Designing a minibinder for a TetR family regulator

The target is a TetR family transcriptional regulator from Hyphomicrobiales, possibly a single domain of it. Its binding site is mostly helical, with hydrophobic patches among charged side chains.

Target sequence: MSPLCQPKITARDKILAAAVEISHENGAANLSLDAVAARAGVSKGGLLYHFPSKAALMRAMVETFVARVEADLEDTARNSGNLLSAFVSVTGEECAKPIPGAAGVLAAIAEDPDFLKPVKEFQRRLLDRLQAGAKSADDVLLIYLALEGLRSLRLFDLDVLSKEEQERALKAMRMRAKDCGYSYK

Starting binder, 64 residues long: MKKPAASIELLSIAIILKDELEKAEDNGDDEDDFSEEVLKIFDIIIKWFYSSGYTAKDFIELIK

Predicted complex (target, then binder):
């Protein structure tokens, strides 16, 4: 293999980029495989070789997004030096905003008790990561539960906490996360 | 490349969507059989991507 060979944009990559463009322009409901193939400059058969269905194409688009967000979270953790503090900071900023797609999530939970299984698996990995090297696993557990408690109140629109009380809870969590610290560096 | 703001909630929603799309693939569903909720969630993810300053070209760069 030539040492001068550089990575090349594949037909698969062109199809994905075209699909992202069309989805942004027209919405996912109007994403058609014919339109994607035309935009990408490939035949319909060429597209179907890589993505046998619209579901397969859409899943690949989402997988790329997930991989990018996970990479960005890892960079944030590495730069912070304190993963628990980074987690509190990220989650605290989210608490000031509505949960994206909350109505759709609640409807789906009502229809399918397994709807959140992939989130459970992600949350297990996150919690394992937060505990790895933490000087106090108990502090990690308490802070995780408190943040997930805040998220649950937001998800169900349970307006129990005043804004002041929420801010005080987040401040207390930040202080405890800072005091906990990590030994993995 | 410009880095988007981290979002655990968007990641959770994207993970859910990925799983729903895998189920649709496994069932051999027609391309237009997605629920309104699935399509709305997908549109939220795409909108977030673009609002963070990325373009379709940058999407290729995210593929590893």
């Amino acid at each position: 293999m030539s040492p001068l060979c550089q990575p090349k944009i594949t037909a698969r990559d062109k199809i994905l980029a075209a699909a992202v463009e069309i989805s942004h322009e027209n919405g996912a409901a109007n994403l058609s495989l014919d339109a994607v193939a035309a935009r990408a400059g490939v035949s319909k058969g060429g597209l179907l070789y890589h993505f046998p269905s619209k579901a397969a194409l859409m899943r690949a688009m989402v997988e790329t997004f997930v991989a990018r967000v996970e990479a960005d979270l890892e960079d944030t953790a590495r730069n912070s030096g304190n993963l628990l503090s980074a987690f509190v900071s990220v989650t605290g900023e989210e608490c000031a905003k509505p949960i994206p797609g909350a109505a759709g999530v609640l409807a789906a939970i009502a229809e399918d008790p397994d709807f959140l299984k992939p989130v459970k698996e992600f949350q297990r990995r996150l919690l394992d990561r937060l505990q790895a090297g933490a000087k106090s696993a108990d502090d990690v557990l308490l802070i995780y539960l408190a943040l997930e408690g805040l998220r649950s109140l937001r998800l169900f629109d349970l307006d129990v906490l005043s804004k002041e009380e929420q801010e005080r809870a987040l401040k207390a969590m930040r202080m405890r996360a800072k005091d906990c610290g990590y030994s993995y560096k | 490349m410009k880095k988007p703001a981290a979002s655990i909630e968007l990641l959770s929603i994207a993970i859910i969507l990925k799983d729903e799309l895998e189920k649709a693939e496994d069932n051999g569903d027609d391309e237009d059989d997605f629920s309104e909720e699935v399509l709305k969630i997908f549109d939220i993810i795409i909108k977030w991507f673009y609002s963070s300053g990325y373009t379709a070209k940058d999407f290729i760069e995210l593929i590893k």

All structures and outcomes here are computed, and none was measured in a laboratory. Each mutant is made from, and compared with, the best design so far, called the reference. Replacements are always in the binder, and residues with three-letter names are the target's unless marked otherwise.

Q: Alanine 14 and isoleucine 45 both touch Phe65. Would changing alanine 14 to lysine and isoleucine 45 to methionine hurt the binder's grip?

A: Yes, predicted binding weakens greatly. The methionine meets Val62 and Phe65, while the lysine only grazes its hydrophobic neighbours. Burying a charge there may be costly, though neither replacement is tested alone.

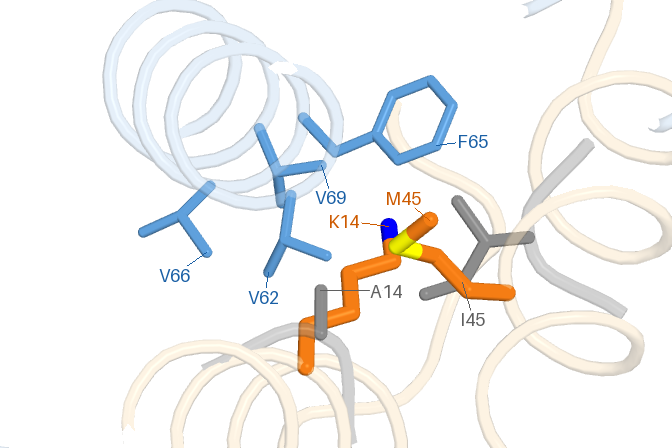
Alanine 14 to lysine and isoleucine 45 to methionine near Val62 and Phe65, with old side chains gray, new ones orange and target residues blue. These views use one predicted model apiece and draw its polar contacts as dashes; a bond that most other predictions lack is treated as absent in the text.

Q: Leucine 11, in the first helix, contacts Val66, Val69, Glu70 and Phe122. Assume leucine 11 to glutamate is introduced. Is binding predicted to drop?

A: No, it is predicted to stay level. Glutamate keeps those neighbours despite Glu70's like charge, perhaps because its carbon stem substitutes for leucine.

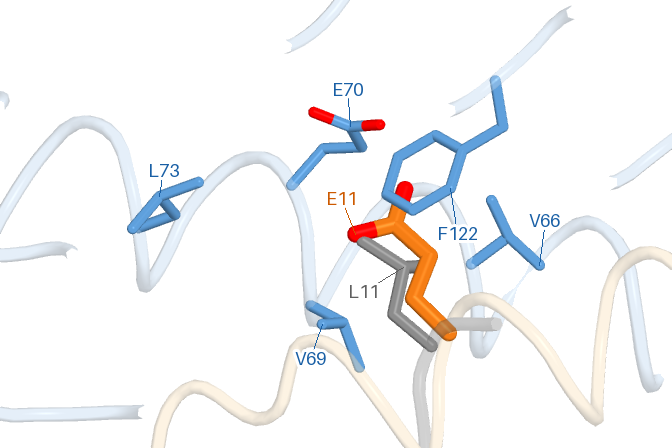
Leucine 11 to glutamate, with Val66, Glu70 and Phe122.

Q: In the first helix, glutamate 9 forms salt bridges with Arg151 and Arg154, and lysine 23 brushes Asp112. How do glutamate 9 to arginine and lysine 23 to leucine alter the interaction?

A: The modelled interaction is diminished. The leucine finds no lasting partner, and the arginine trades the salt bridges for a like charge beside Arg151, a plausible cause.

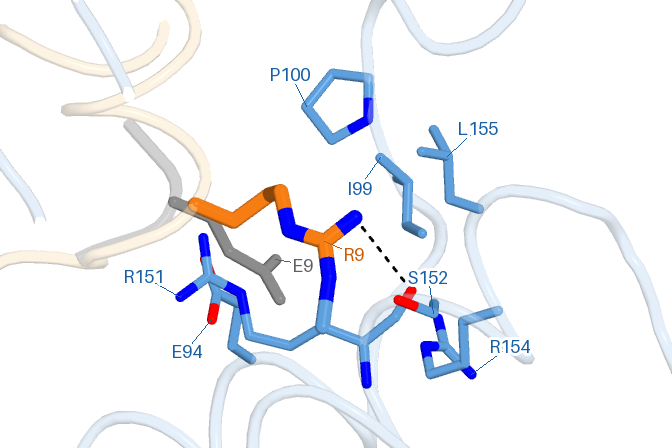
Glutamate 9 to arginine, with Glu94, Arg151 and Arg154.

Q: Glutamate 9 also lies against Glu94. After changing glutamate 9 to threonine, does the binder attach better?

A: Yes, it is predicted to attach better, and this mutant becomes the reference. Threonine keeps the backbone hydrogen bond to Glu94 and adds one from its side chain. That bond and relief from repulsion may outweigh the lost salt bridges.

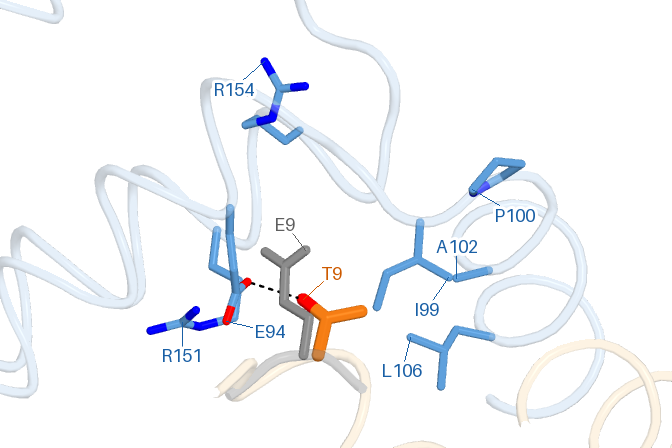
Glutamate 9 to threonine, with Glu94 and Arg151.

Q: Leucine 21 in the first helix rests on Ala55, Met58 and Arg59, and leucine 39 in the second on Ala28 and Ala29. What consequence do leucine 21 to lysine and leucine 39 to phenylalanine have?

A: Predicted binding becomes much weaker. The binder cannot be placed reliably, so contacts offer no explanation. A positive charge near Arg59 or crowding by the ring could be responsible.

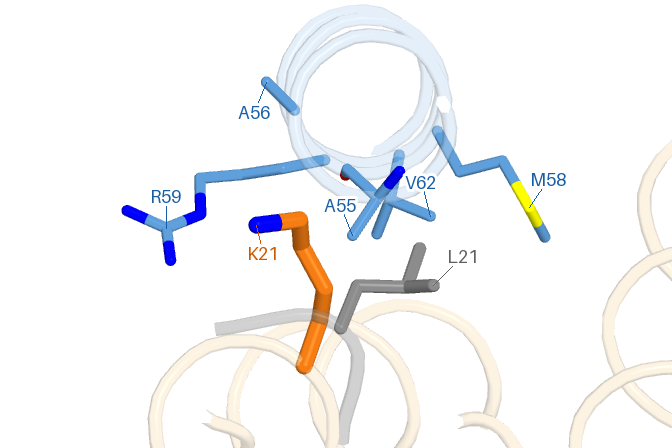
Leucine 21 to lysine, with Ala55, Met58 and Arg59.

Q: Alanine 5, in the opening loop, skims Asp72, while isoleucine 15, in the first helix, contacts Pro118 and Phe122. What is the outcome of alanine 5 to leucine with isoleucine 15 to leucine?

A: A predicted improvement, and both join the reference. Leucine 5 reaches Phe65, Arg68 and Val69, and its backbone hydrogen bonds to Asp72. Leucine 15 meets Val66 and Phe122. Added hydrophobic burial probably helps, but the credit cannot be divided.

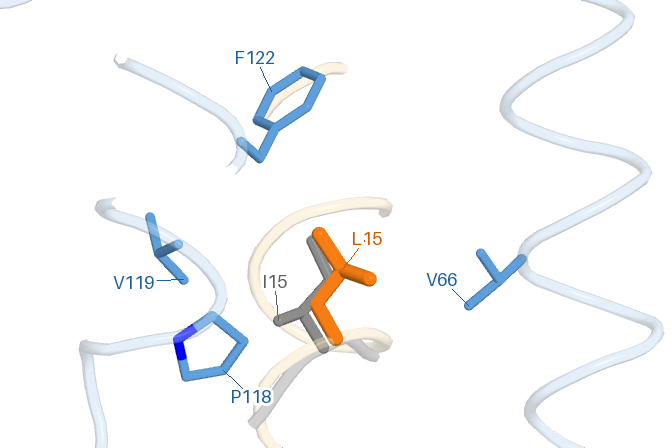
Isoleucine 15 to leucine, with Val66, Pro118 and Phe122.

Q: Isoleucine 8 nestles among Leu73, Phe87, Phe122 and Arg151, and tyrosine 50 lies on Val20 and His24. Would isoleucine 8 to leucine with tyrosine 50 to proline hurt the grip?

A: Yes, modelled binding weakens sharply. The leucine exchanges Leu73 for Val90, and the proline loses Val20. Proline lacks a backbone amide hydrogen and may disturb the binder's second helix, making it the likelier culprit.

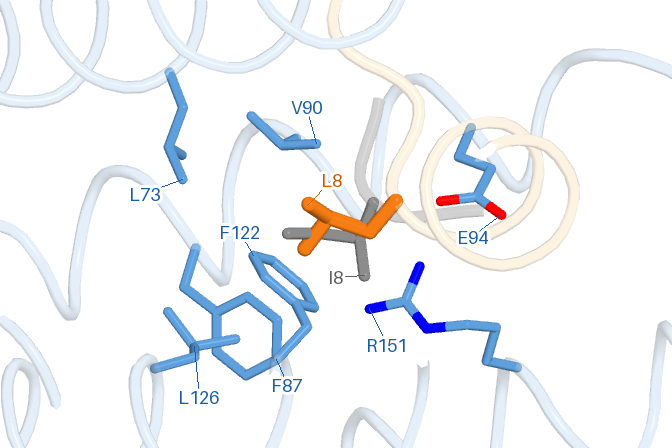
Isoleucine 8 to leucine, with Leu73, Phe87 and Val90.

Q: Isoleucine 41, in the second helix, has no consistent target partner. Assume isoleucine 41 to valine is introduced. Is binding predicted to drop?

A: No, it is expected to hold level. Valine touches Val105, but this apparently adds little.

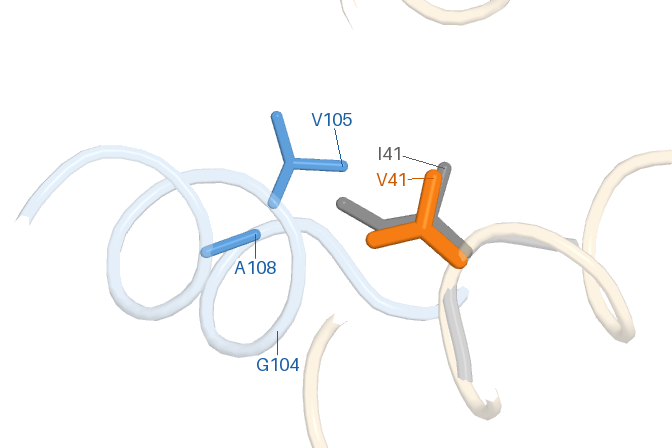
Isoleucine 41 to valine, with Gly104 and Val105.

Q: Alanine 6, in the opening loop, touches Asp72 and Leu73. Glutamate 25, in the first helix, touches Ala56 and forms a salt bridge with Arg59. How do alanine 6 to asparagine and glutamate 25 to methionine alter the interaction?

A: The computed interaction is essentially unaltered. Asparagine hydrogen bonds to Thr76, and methionine lies along Ala55, Ala56 and Arg59. The binder's Glu22 takes over the salt bridge, which may compensate.

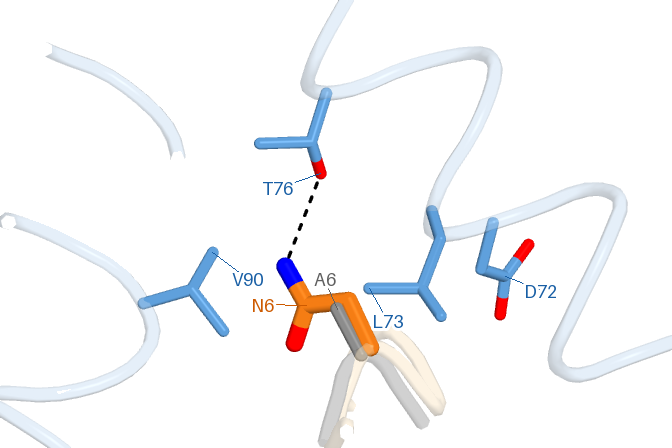
Alanine 6 to asparagine, with Asp72, Leu73 and Thr76.

Q: Glutamate 25 pairs with Arg59, and aspartate 43, in the second helix, hydrogen bonds to Ala28's backbone. After glutamate 25 to arginine and aspartate 43 to serine, does the binder attach better?

A: No, it is predicted to attach less well. Arginine puts a like charge beside Arg59, and serine loses the hydrogen bond. Either could explain the decline.

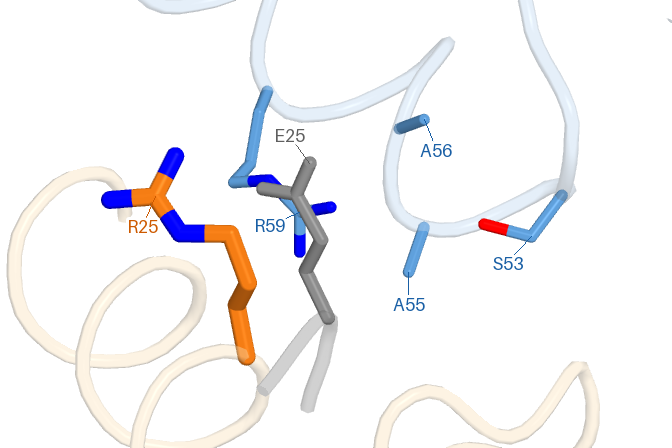
Glutamate 25 to arginine, with Ala56 and Arg59.

Q: Alanine 14 faces Phe65 from the first helix. What consequence does alanine 14 to methionine have?

A: Little, as predicted binding is about unchanged. Methionine also reaches Val66 and Val69, but the binder's Leu5 loses Phe65 and Val69, possibly cancelling the gain. Size alone therefore seems unlikely to explain the earlier result with lysine here.

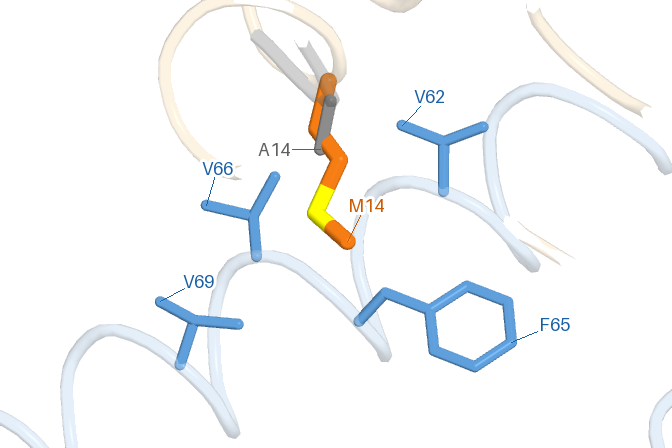
Alanine 14 to methionine, with Phe65, Val66 and Val69.

Q: Glutamate 31 sits in a loop without a regular target contact. What is the outcome of glutamate 31 to aspartate?

A: No meaningful shift is predicted. Aspartate touches Lys54 and hydrogen bonds to its backbone, perhaps merely replacing bonds to water.

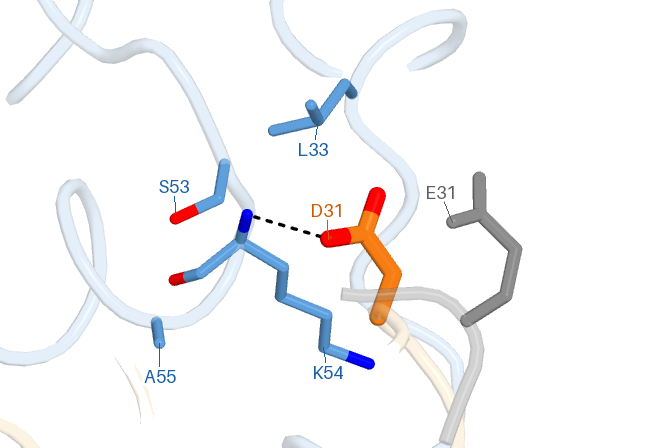
Glutamate 31 to aspartate, with Ser53 and Lys54.

Q: Threonine 9 hydrogen bonds to Glu94 and Arg151, and leucine 62, in the third helix, leans on Arg68. Would threonine 9 to isoleucine with leucine 62 to isoleucine hurt the grip?

A: No, binding is expected to hold steady. Isoleucine 62 loses Arg68. Isoleucine 9 keeps the backbone bond and contacts Glu94, Ile99 and Arg151, suggesting that threonine's hydroxyl is dispensable.

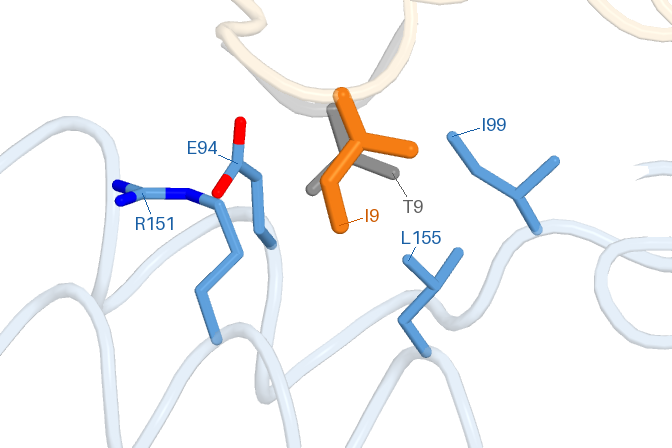
Threonine 9 to isoleucine, with Glu94, Ile99 and Arg151.

Q: Isoleucine 63, in the binder's tail, touches Asp13 and Leu16. Assume isoleucine 63 to leucine is introduced. Is binding predicted to drop?

A: No, it is predicted to stay level. Leucine meets Thr64 instead, apparently an even trade.

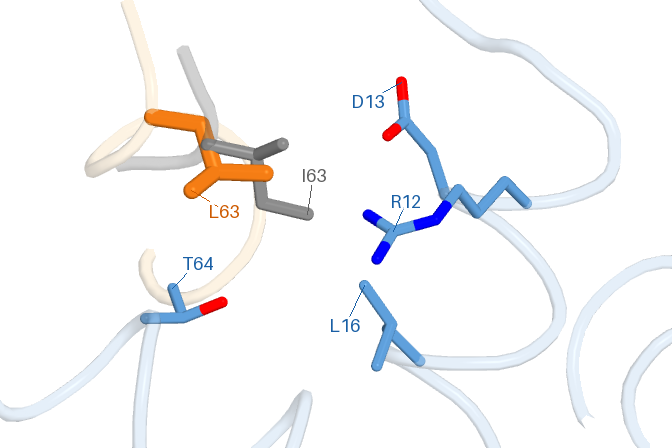
Isoleucine 63 to leucine, with Asp13, Leu16 and Thr64.

Q: In the first helix, lysine 18 contacts Glu63, and glutamate 22 touches Arg59 close to Glu63. How do lysine 18 to glutamine and glutamate 22 to glutamine alter the interaction?

A: They leave the modelled interaction much the same. Glutamine 18 still meets Glu63, and glutamine 22 hydrogen bonds to Arg59, so neutral polar groups seem sufficient.

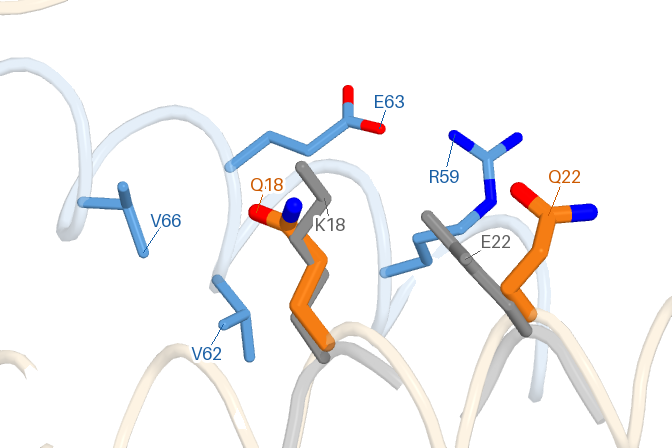
Lysine 18 to glutamine and glutamate 22 to glutamine, with Arg59 and Glu63.

Q: Serine 7, just before the first helix, hydrogen bonds to Glu94, and glutamate 25 pairs with Arg59. After serine 7 to phenylalanine and glutamate 25 to glutamine, does the binder attach better?

A: No, it is expected to attach less well. The ring contacts Glu93, Glu94 and Ile99 without serine's hydrogen bond, and glutamine only brushes Ser53 and Ala55. Since the mutant with methionine 25 tolerates losing that glutamate, suspicion falls on position 7, without proof.

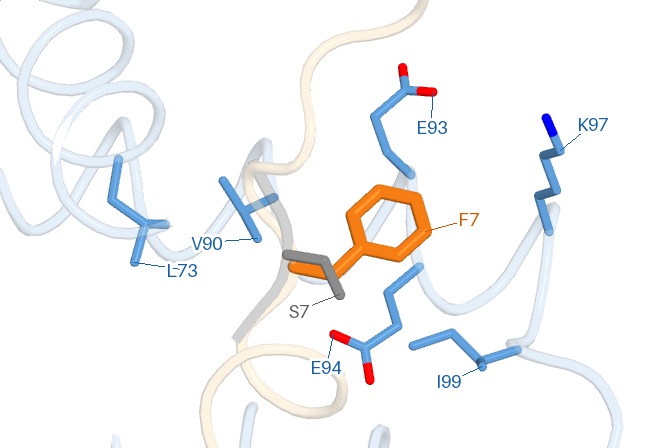
Serine 7 to phenylalanine, with Glu93, Glu94 and Ile99.

Q: Threonine 9 bonds to Glu94 and Arg151, and glutamate 22 rests against Arg59. What is the outcome of threonine 9 to glutamate with glutamate 22 to glutamine?

A: No meaningful shift is computed. Glutamate 9 regains its salt bridges and its like-charge neighbour Glu94, while glutamine hydrogen bonds to Arg59. Threonine's earlier advantage may depend on the surrounding sequence, or the glutamine may offset its loss.

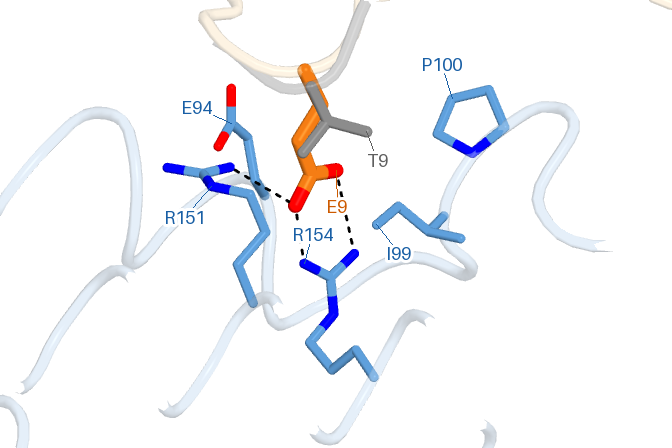
Threonine 9 to glutamate, with Glu94, Arg151 and Arg154.

The best design carries glutamate 9 to threonine, alanine 5 to leucine and isoleucine 15 to leucine. It is predicted to bind far better than the start, with a confidently modelled interface.

Final sequence: MKKPLASITLLSIALILKDELEKAEDNGDDEDDFSEEVLKIFDIIIKWFYSSGYTAKDFIELIK

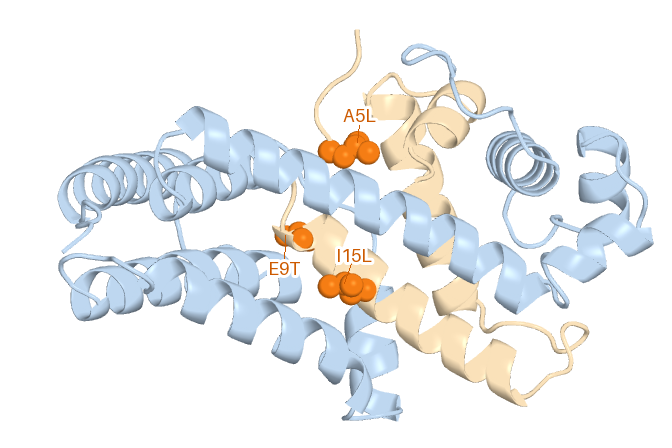
The final complex, with the target pale blue, the binder pale orange and side chains that differ from the start as orange spheres.

The predictions favor hydrophobic side chains over the target's Phe65, Val66, Val69 and Phe122, notably leucines at binder positions 5 and 15 together. They also support keeping the binder's Ile8, Leu21, Leu39, Ile45 and Tyr50, although each is replaced only in a pair. The binder's Phe34, Phe42 and Phe59 extend the modelled interface but remain untested.

Among polar contacts, the predictions favor keeping hydrogen bonds to Glu94 from the binder's Ser7 and nearby backbone, and to Ala28 from its Asp43. Threonine suits position 9, with isoleucine or glutamate tolerated in the pairs tried, and positions 18 and 22 accept glutamine. Judging from paired replacements, the things to avoid are positive charge at binder positions 9, 14, 21 and 25, bulky rings at 7 and 39, and proline in the second helix.